Target, the chemotaxis protein CheW: MSAATAENTTARQALEGNTHVPTERFLTFTSDGLSIGVSTNYVIEIITDHSITILPQVPDYVKGVINLRGQIIPIIDIRLRMGKPSIEYTETTCIIVLNINSTQIGIIVDAVQQVMDINKRQIAPVPVENQQELINGMISSGDRSVILFLDCEQLLQTY

Starting design, a 63-residue minibinder: ESREERLRREYSEAIQKAVDNGEDVSFDPEDEDTKEIFRLLREEGIKSFLQVIIEANRRRRNQ

A model of the two together, with the target as the first chain:
Amino acid sequence: MSAATAENTTARQALEGNTHVPTERFLTFTSDGLSIGVSTNYVIEIITDHSITILPQVPDYVKGVINLRGQIIPIIDIRLRMGKPSIEYTETTCIIVLNINSTQIGIIVDAVQQVMDINKRQIAPVPVENQQELINGMISSGDRSVILFLDCEQLLQTY
Amino acid sequence: ESREERLRREYSEAIQKAVDNGEDVSFDPEDEDTKEIFRLLREEGIKSFLQVIIEANRRRRNQ
Repeated sequence: MSAATAENTTARQALEGNTHVPTERFLTFTSDGLSIGVSTNYVIEIITDHSITILPQVPDYVKGVINLRGQIIPIIDIRLRMGKPSIEYTETTCIIVLNINSTQIGIIVDAVQQVMDINKRQIAPVPVENQQELINGMISSGDRSVILFLDCEQLLQTY
Repeated sequence: ESREERLRREYSEAIQKAVDNGEDVSFDPEDEDTKEIFRLLREEGIKSFLQVIIEANRRRRNQ
């Protein structure tokens, strides 16, 4: 009786012993019906009403710049940057201002959703057939919802 | 200063001026330097544009 009890306890502890990875806080937003997360470590602020200074003959995903407290912040449309069609902006449209390696950039998103803690061990690679620009991971929940994760470093790269 | 460096600097200065004045930036589409900087921005994408903005912010702080 006692030997079987000790053996069961040991097996259970071995199965449970590898969940030490701390969570990280993410801001989720929507773009083209997708939920996308970005670490709050990159997020400076969220702007809902700002006048964008238009620049001529820039790539279509570059919507222009804003002046945010004396800083010129480039603004990109995340849909267009990911190769998706643009939409007419609405009252839920936001600009998320990010700081990536001391570079500030604003991204236009369809809506901001929430802040949540993510266990980074649950972030899996995107399957090859579903790979998307600017996405470096995903979480699939049991109810078929998916959260994709923004690759902030790629956001600064050419192309 | 190379041609590319000059073109990036001039574009950065134009952006700074437009932001300060609340105006859109205007370029002559027939100008060869204008064609060249836009070709560079298109080929290099967001990275080239970001370098222009970084330089504009640096110059603004240093004045």

The site spans the CheW loop from Ile52 to Val62, strand residues including Val65, Ile72, Pro74, Ile76, Thr103 and Ile105, and the tail from Leu155 to Thr158. Every structure and binding outcome here is computed, not measured. The starting design has no reliable pose. Mutations are always in the binder, and CheW residues are marked as the target's.

## Candidate 1

How does the Ala18Tyr/Glu44Asp/Phe49Gln/Leu50Gly variant bind compared with the starting design?

Prediction: More weakly. Neither design docks convincingly, so contacts cannot explain the difference. The starting design stays.

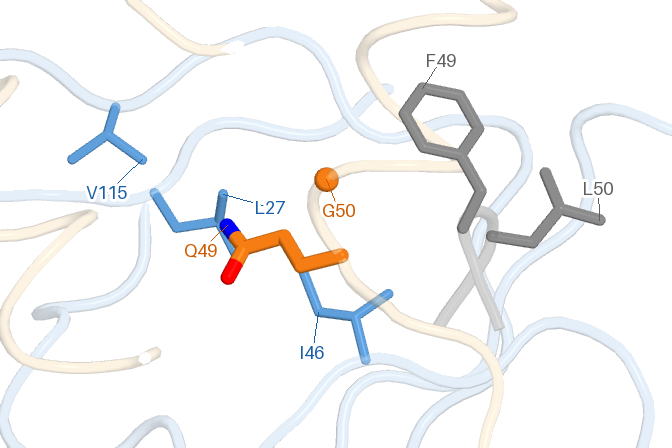
Phe49Gln/Leu50Gly on superposed binders with target Leu27, Ile46 and Val115, showing old side chains in gray, new ones in orange and target residues in blue. The close-ups each come from a single predicted structure, whose polar contacts are dashed; the text follows the consensus of the predictions, so the two can differ.

## Candidate 2

Does Ile15Phe/Pro29Leu/Ile46Met/Ile53Met hurt binding?

Prediction: Yes, it hurts. These hydrophobic replacements, spread over helix 1, a loop and helix 3, still leave no dependable interface to interpret. They are dropped.

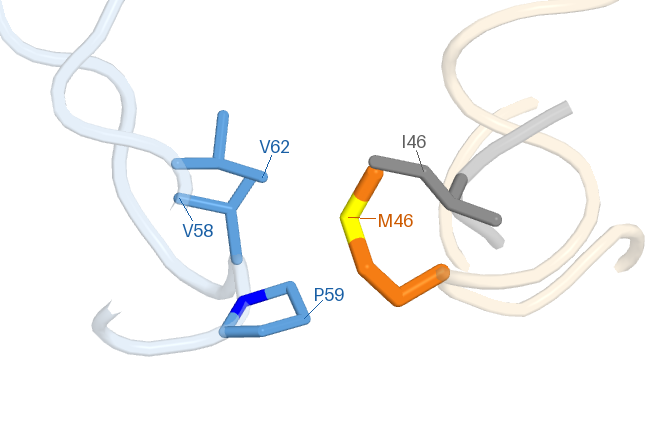
Ile46Met on superposed binders, with target Val58, Pro59 and Val62.

## Candidate 3

How does Phe38Tyr/Phe49Val alter recognition of CheW?

Prediction: Recognition improves greatly. A clear pose appears, with Tyr38 in helix 2 against target Pro56 and Gln57, and Val49 in helix 3 against target Val58 and Val62. The smaller valine may let its helix approach this nonpolar patch, though neither mutation is tested alone. Both are carried forward.

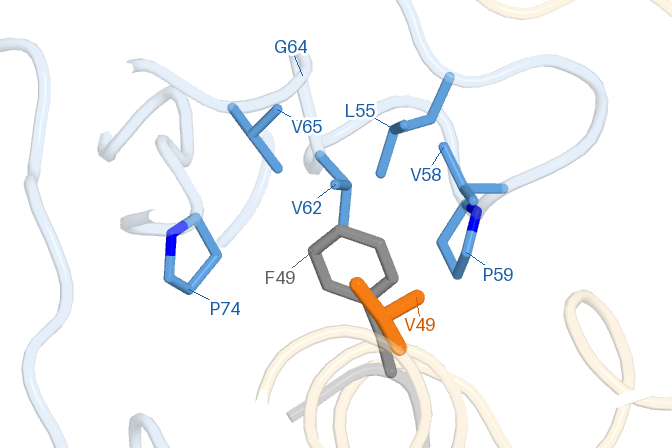
Phe49Val with target Leu55, Val58, Pro59 and Val62.

## Candidate 4

Does Tyr38Leu/Lys47Tyr improve complementarity with the target?

Prediction: No, binding worsens. Leu38 still meets target Pro56 and Gln57, and Tyr47 rests on target Thr158, which lysine only grazed. However, Glu44 loses its backbone hydrogen bond to target Thr158, and Leu50 leaves target Thr103. Those losses may outweigh the gains, and the pair is discarded.

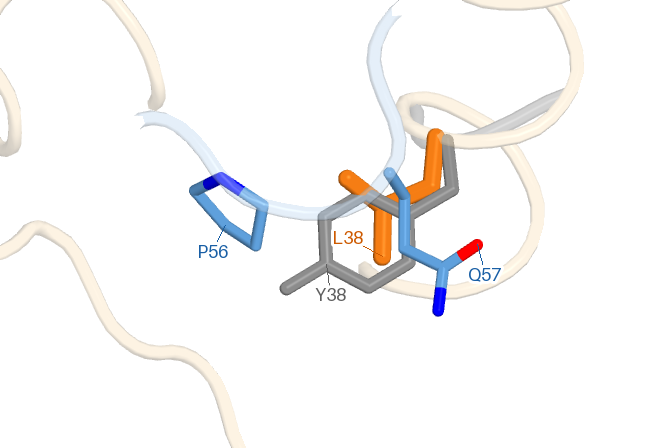
Tyr38Leu with target Pro56 and Gln57.

## Candidate 5

Will CheW be bound less tightly after Arg3Tyr/Ser12Gly/Leu50Ile/Ile53Val?

Prediction: No, much more tightly. Positions 3 and 12 make no lasting target contact. In helix 3, Ile50 keeps leucine's partners, target Thr103 and Leu156, while Val53 holds target Ile72 and Pro74 but gives up Val65. Leu41, Ile46 and Lys47 gain packing on target Val58, Ile105 and Gln157 respectively, suggesting a better-seated binder. All four mutations are kept.

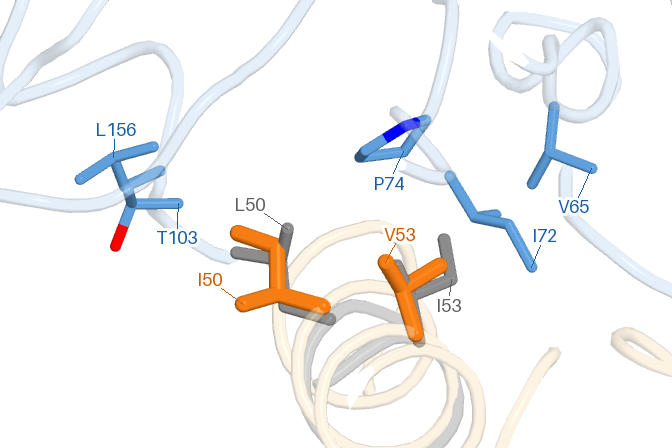
Ile53Val/Leu50Ile with target Val65, Ile72, Pro74, Thr103 and Leu156.

## Candidate 6

How does the Tyr38Phe/Glu44Ala/Ile46Ser/Lys47Leu variant compare with the best design so far?

Prediction: It binds far more weakly, with no reliable pose. Ile46, early in helix 3, had nestled among target Tyr61, Ile76, Ile105, Leu156 and Gln157, a largely nonpolar space that serine probably cannot fill. The other three positions also touched CheW and may share the blame. Nothing is kept.

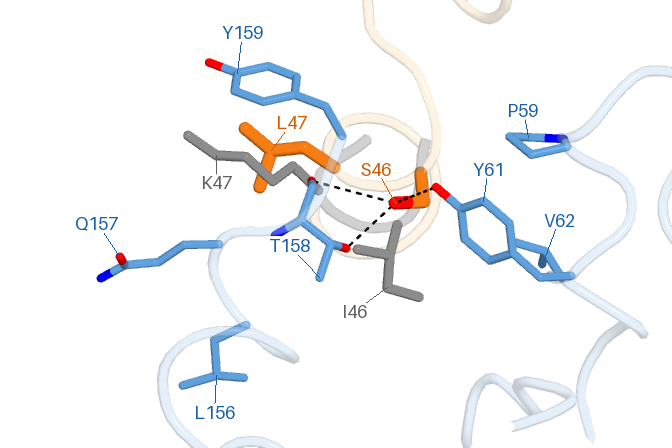
Ile46Ser/Lys47Leu with target Tyr61, Val62, Leu156, Gln157 and Thr158.

## Candidate 7

Does Tyr11Glu/Gln16Asn/Glu23Ser/Ala56Leu weaken binding?

Prediction: Yes, severely. The pose becomes uncertain, although the original residues only brushed the target: Tyr11 at Leu55 and Pro56, Glu23 at Thr53, and Gln16 and Ala56 at Ile72. Such light contacts do not explain the loss. The set is rejected.

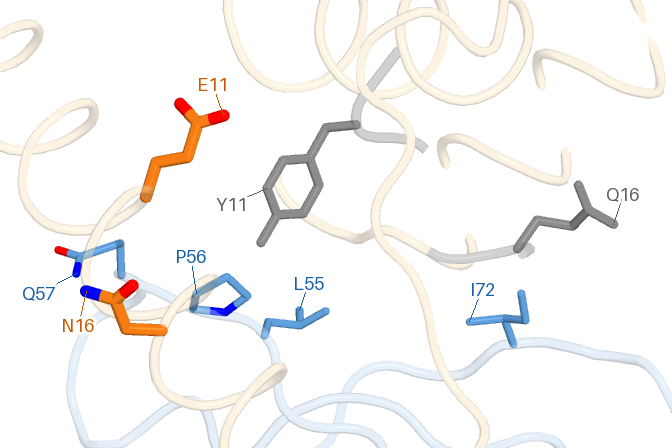
Tyr11Glu/Gln16Asn on superposed binders, with target Leu55, Pro56, Gln57 and Ile72.

## Candidate 8

What does Glu23Gln/Glu44Thr/Ile46Lys/Val53Ile do to recognition?

Prediction: Recognition worsens sharply, and no clear pose remains. Lys46 would put a charge among target Tyr61, Ile76 and Ile105, a plausible cause. Ile53 is a weaker suspect, since it packed against CheW in candidate 3. The best design so far stands.

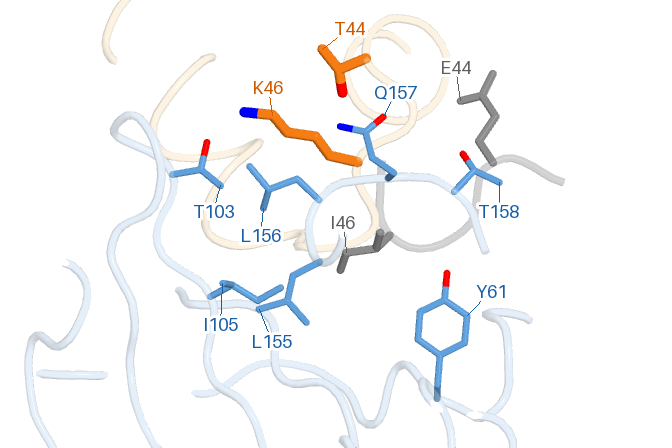
Ile46Lys/Glu44Thr on superposed binders, with target Tyr61, Ile105, Leu156 and Thr158.

## Candidate 9

Does Ile15Met/Ser48Ala/Val52Ile/Arg60Gln make a better fit with the target?

Prediction: Yes, binding improves. From helix 1, the longer, flexible Met15 retains target Leu55 and Ile72 and also reaches Val65. Gln16 gains packing on target Ile72, and Ile46 on target Val62. These gains may offset several losses, including Arg60's hydrogen bond to the backbone of target Gly70. Positions 48 and 52 stay off the interface. All four are carried forward.

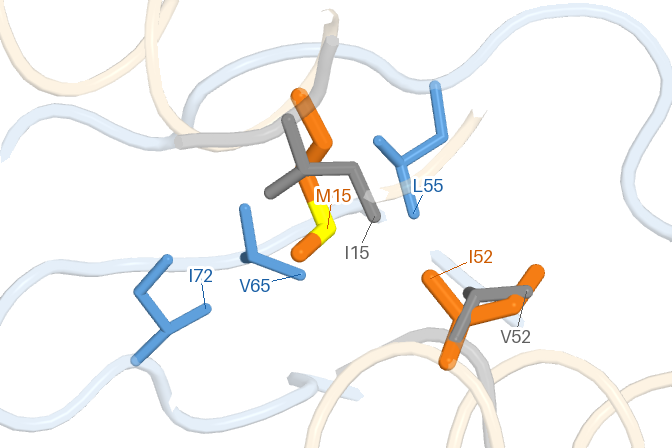
Ile15Met/Val52Ile with target Leu55, Val65 and Ile72.

## Candidate 10

Will Arg58Glu/Gln60Ile loosen the hold on CheW?

Prediction: No, it is about equally tight. Late in helix 3, Ile60 adds a contact with target Ile72, while position 58 has no stable partner with either charge. Val49 trades target Leu55 for Val62. With no net benefit, neither mutation is adopted here.

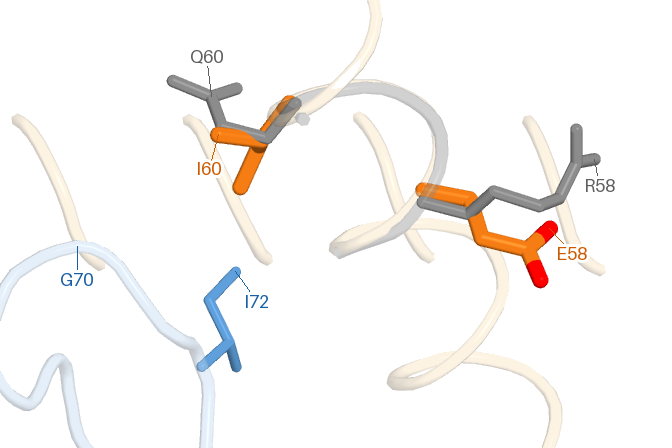
Gln60Ile/Arg58Glu with target Gly70 and Ile72.

## Candidate 11

How does the Gln16Glu/Ile54His/Asn57Leu/Gln60Leu variant bind relative to the best design so far?

Prediction: Much more weakly. Asn57 in helix 3 had lain against target Gln71 and Ile72 and hydrogen-bonded to the latter's backbone, which leucine's side chain cannot do. Glu16 also slips from target Ile72, and Leu60 finds no partner. A new hydrogen bond from His54 to target Thr103 apparently cannot compensate. The set is dropped.

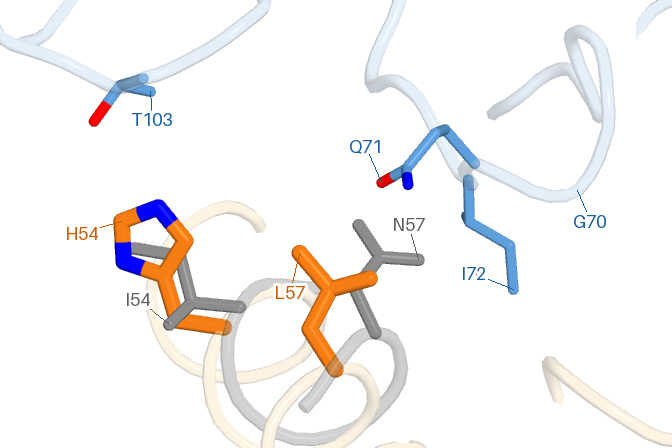
Asn57Leu/Ile54His with target Gly70, Gln71, Ile72 and Thr103.

## Candidate 12

Does Tyr11Thr/Ala18Met/Arg42Gln/Asn57Ser hurt binding?

Prediction: Yes, badly, leaving no trustworthy pose. Three hydrogen-bonding residues change together: Tyr11 had bonded to the backbone of target Pro56, Arg42 to target Gln57, and Asn57 to the backbone of target Ile72. Their replacements are polar but shorter, and may not reach. None is kept.

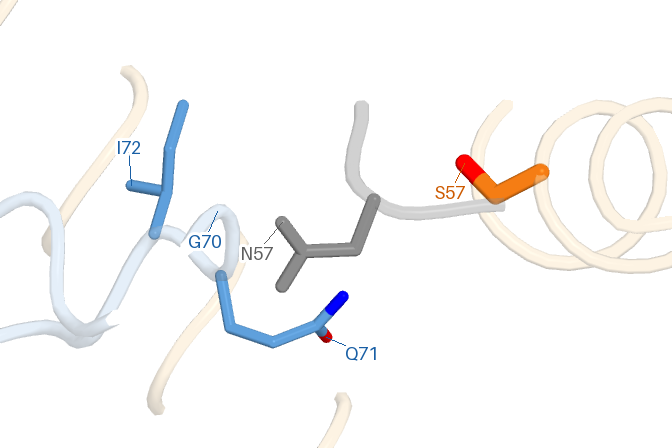
Asn57Ser on superposed binders, with target Gly70, Gln71 and Ile72.

## Candidate 13

How does Val19Leu/Lys47Ala/Ile50Glu/Val53Tyr alter recognition?

Prediction: Recognition deteriorates greatly, and docking becomes uncertain. Glu50 brings a charge to where isoleucine met target Thr103 and Leu156, and Tyr53 may be too bulky for valine's place against target Ile72 and Pro74. Val19's packing on target Thr53 and Asn67 is also at stake. The best design so far is unchanged.

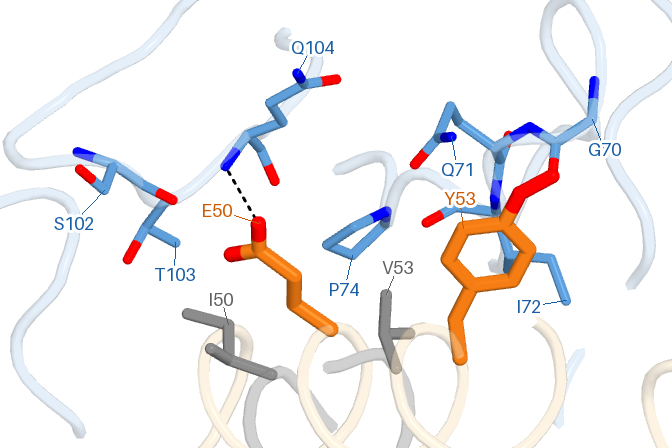
Val53Tyr/Ile50Glu with target Ile72, Pro74 and Thr103.

## Candidate 14

Does Asp20Glu/Phe27Leu/Gln51Asn/Gln60Ile improve complementarity?

Prediction: Yes, binding improves. Of the four, only Ile60 steadily touches the target, at Ile72. Elsewhere, Glu23 gains a backbone hydrogen bond to target Thr53, Val25 packs against target Leu55 and Arg42 against target Gln57, while Tyr11 leaves target Pro56. Ile60 brought no net gain in candidate 10, so the accompanying mutations may matter, perhaps by reshaping the binder's loop. All four are kept.

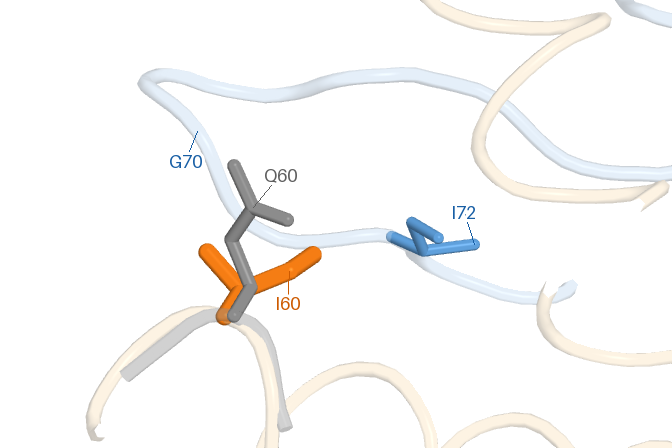
Gln60Ile with target Gly70 and Ile72.

## Candidate 15

Will the target be bound less tightly after Arg42His/Ile46Ser?

Prediction: Yes, less tightly. His42 in helix 2 loses arginine's hydrogen bond to target Gln57. Ser46 keeps the backbone hydrogen bond and contact with target Tyr61 but no longer reaches target Val62, Ile76 or Ile105. This suggests that the backbone bond cannot substitute for hydrophobic filling. Both mutations are discarded.

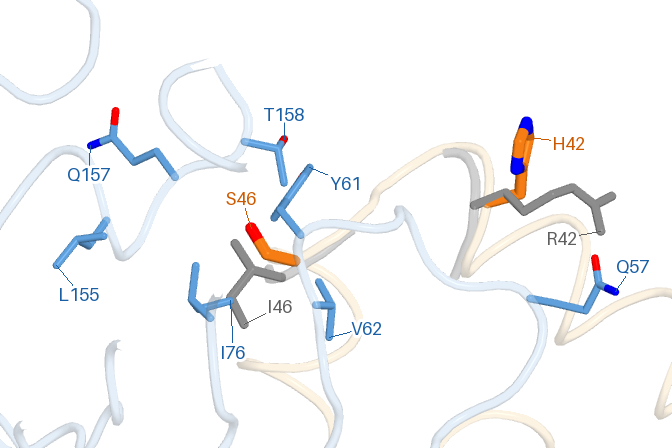
Ile46Ser/Arg42His with target Gln57, Tyr61, Val62 and Ile76.

## Candidate 16

How does the Glu23Gln/Glu43Pro/Glu44Met/Ile50Val variant bind compared with the best design so far?

Prediction: Far more weakly. Positions 23 and 44 keep their backbone hydrogen bonds, but the shorter Val50 loses target Leu156, and Arg42 stops packing against target Gln57. Pro43 could also distort helix 2, so the modest contact changes may not be the whole explanation. Nothing is carried forward.

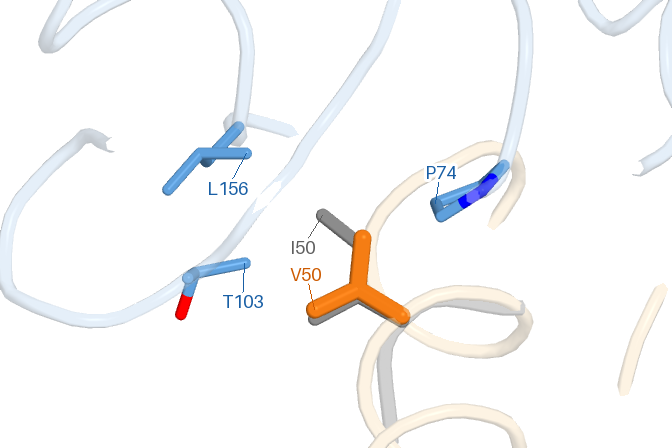
Ile50Val with target Pro74, Thr103 and Leu156.

## Candidate 17

Is Met15Ile/Arg42Lys/Ile46Thr/Lys47Leu harmful to binding?

Prediction: Yes, very. Ile15 no longer reaches target Val65, and Lys42 lacks the hydrogen bond to target Gln57. Thr46 retains only target Ile76 and loses the backbone bond to target Tyr61, while Leu47 remains peripheral. Losses from all three helices probably add up, and the set is rejected.

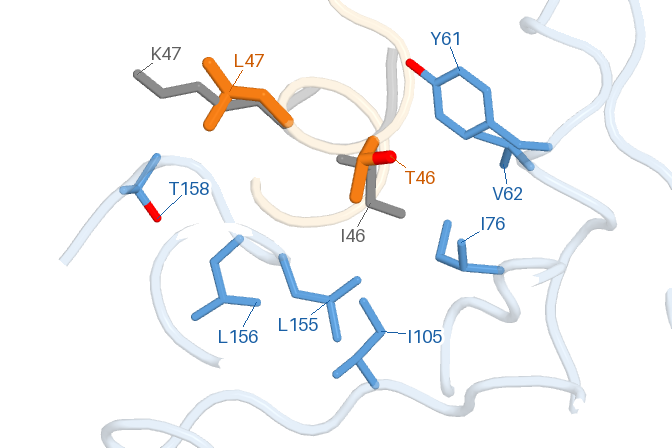
Ile46Thr/Lys47Leu with target Tyr61, Val62, Ile76, Ile105 and Thr158.

## Candidate 18

How does Tyr11Ala/Met15Gln/Leu41Ile/Lys47Ile change recognition?

Prediction: Recognition is much poorer, with no convincing pose. Gln15 offers a polar amide to the nonpolar target Leu55, Val65 and Ile72, and branching in Ile41 may spoil leucine's fit against target Val58. Tyr11 and Lys47 had only skimmed CheW. These mutations are dropped.

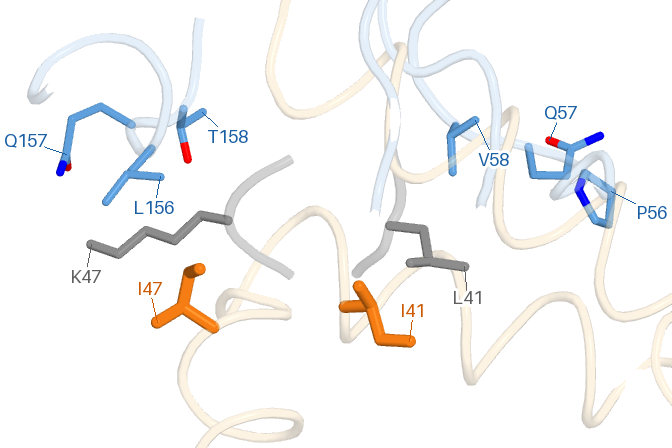
Leu41Ile/Lys47Ile on superposed binders, with target Val58, Leu156, Gln157 and Thr158.

## Candidate 19

Does Ala18Val/Asn57Asp improve the fit at the interface?

Prediction: No, binding worsens greatly, and the pose is no longer reliable. Aspartate matches asparagine in size but is charged and cannot donate a side-chain hydrogen bond, which may break the link to the backbone of target Ile72. Ala18 only grazed target Thr53, though valine's added bulk could contribute. Neither is kept.

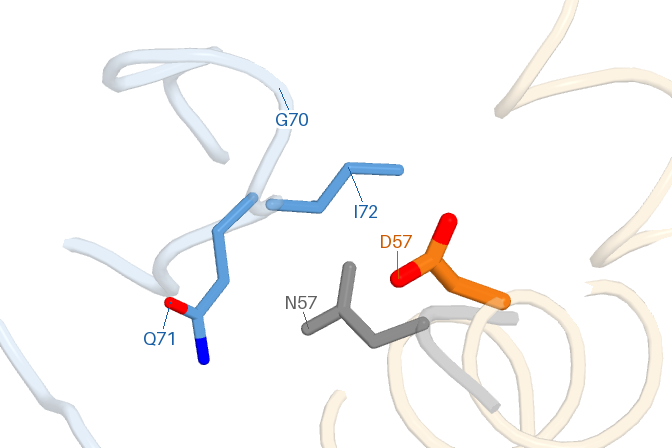
Asn57Asp with target Gly70, Gln71 and Ile72.

## What CheW wants from a binder

Candidate 14 is the best overall, with a confidently modelled interface and far stronger predicted binding than the starting design.

Its sequence: ESYEERLRREYGEAMQKAVENGEDVSLDPEDEDTKEIYRLLREEGIKAVINIVIEANRRIRNQ

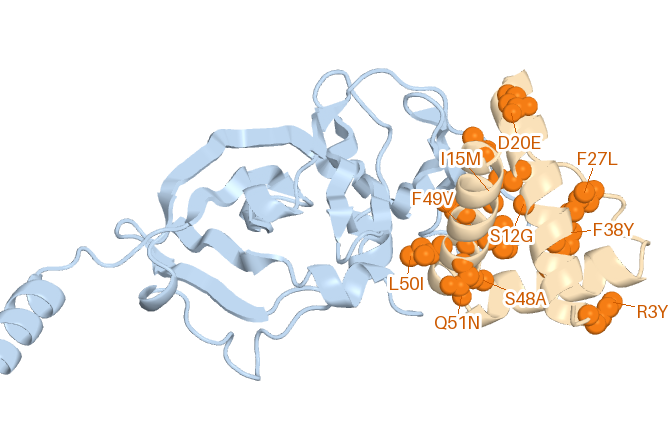
The whole final complex, with CheW pale blue, the binder pale orange and side chains that differ from the start as orange spheres.

The predictions favor a row of well-sized aliphatic side chains along helix 3. Ile46 fills the space among target Tyr61, Val62, Ile76 and Ile105. Val49 meets target Leu55, Ile50 spans target Thr103 and Leu156, and Val53 sits against target Ile72 and Pro74. From the other helices, Met15 covers target Leu55, Val65 and Ile72, Leu41 meets target Val58, and Tyr38 lies against target Pro56 and Gln57.

Around this core, the models favor the neutral amide of Asn57 bonding to the backbone of target Ile72, and the long Arg42 bonding to target Gln57. The binder's loop from Glu23 to Val25 adds hydrogen bonds to target Thr53 and Ile54.

The predictions argue against polar or charged residues at binder positions 15, 46 and 50, a shorter side chain at 50, a large ring at 49 or 53, and replacing Arg42 or Asn57. Because mutations always come in groups, these preferences are inferences from combinations.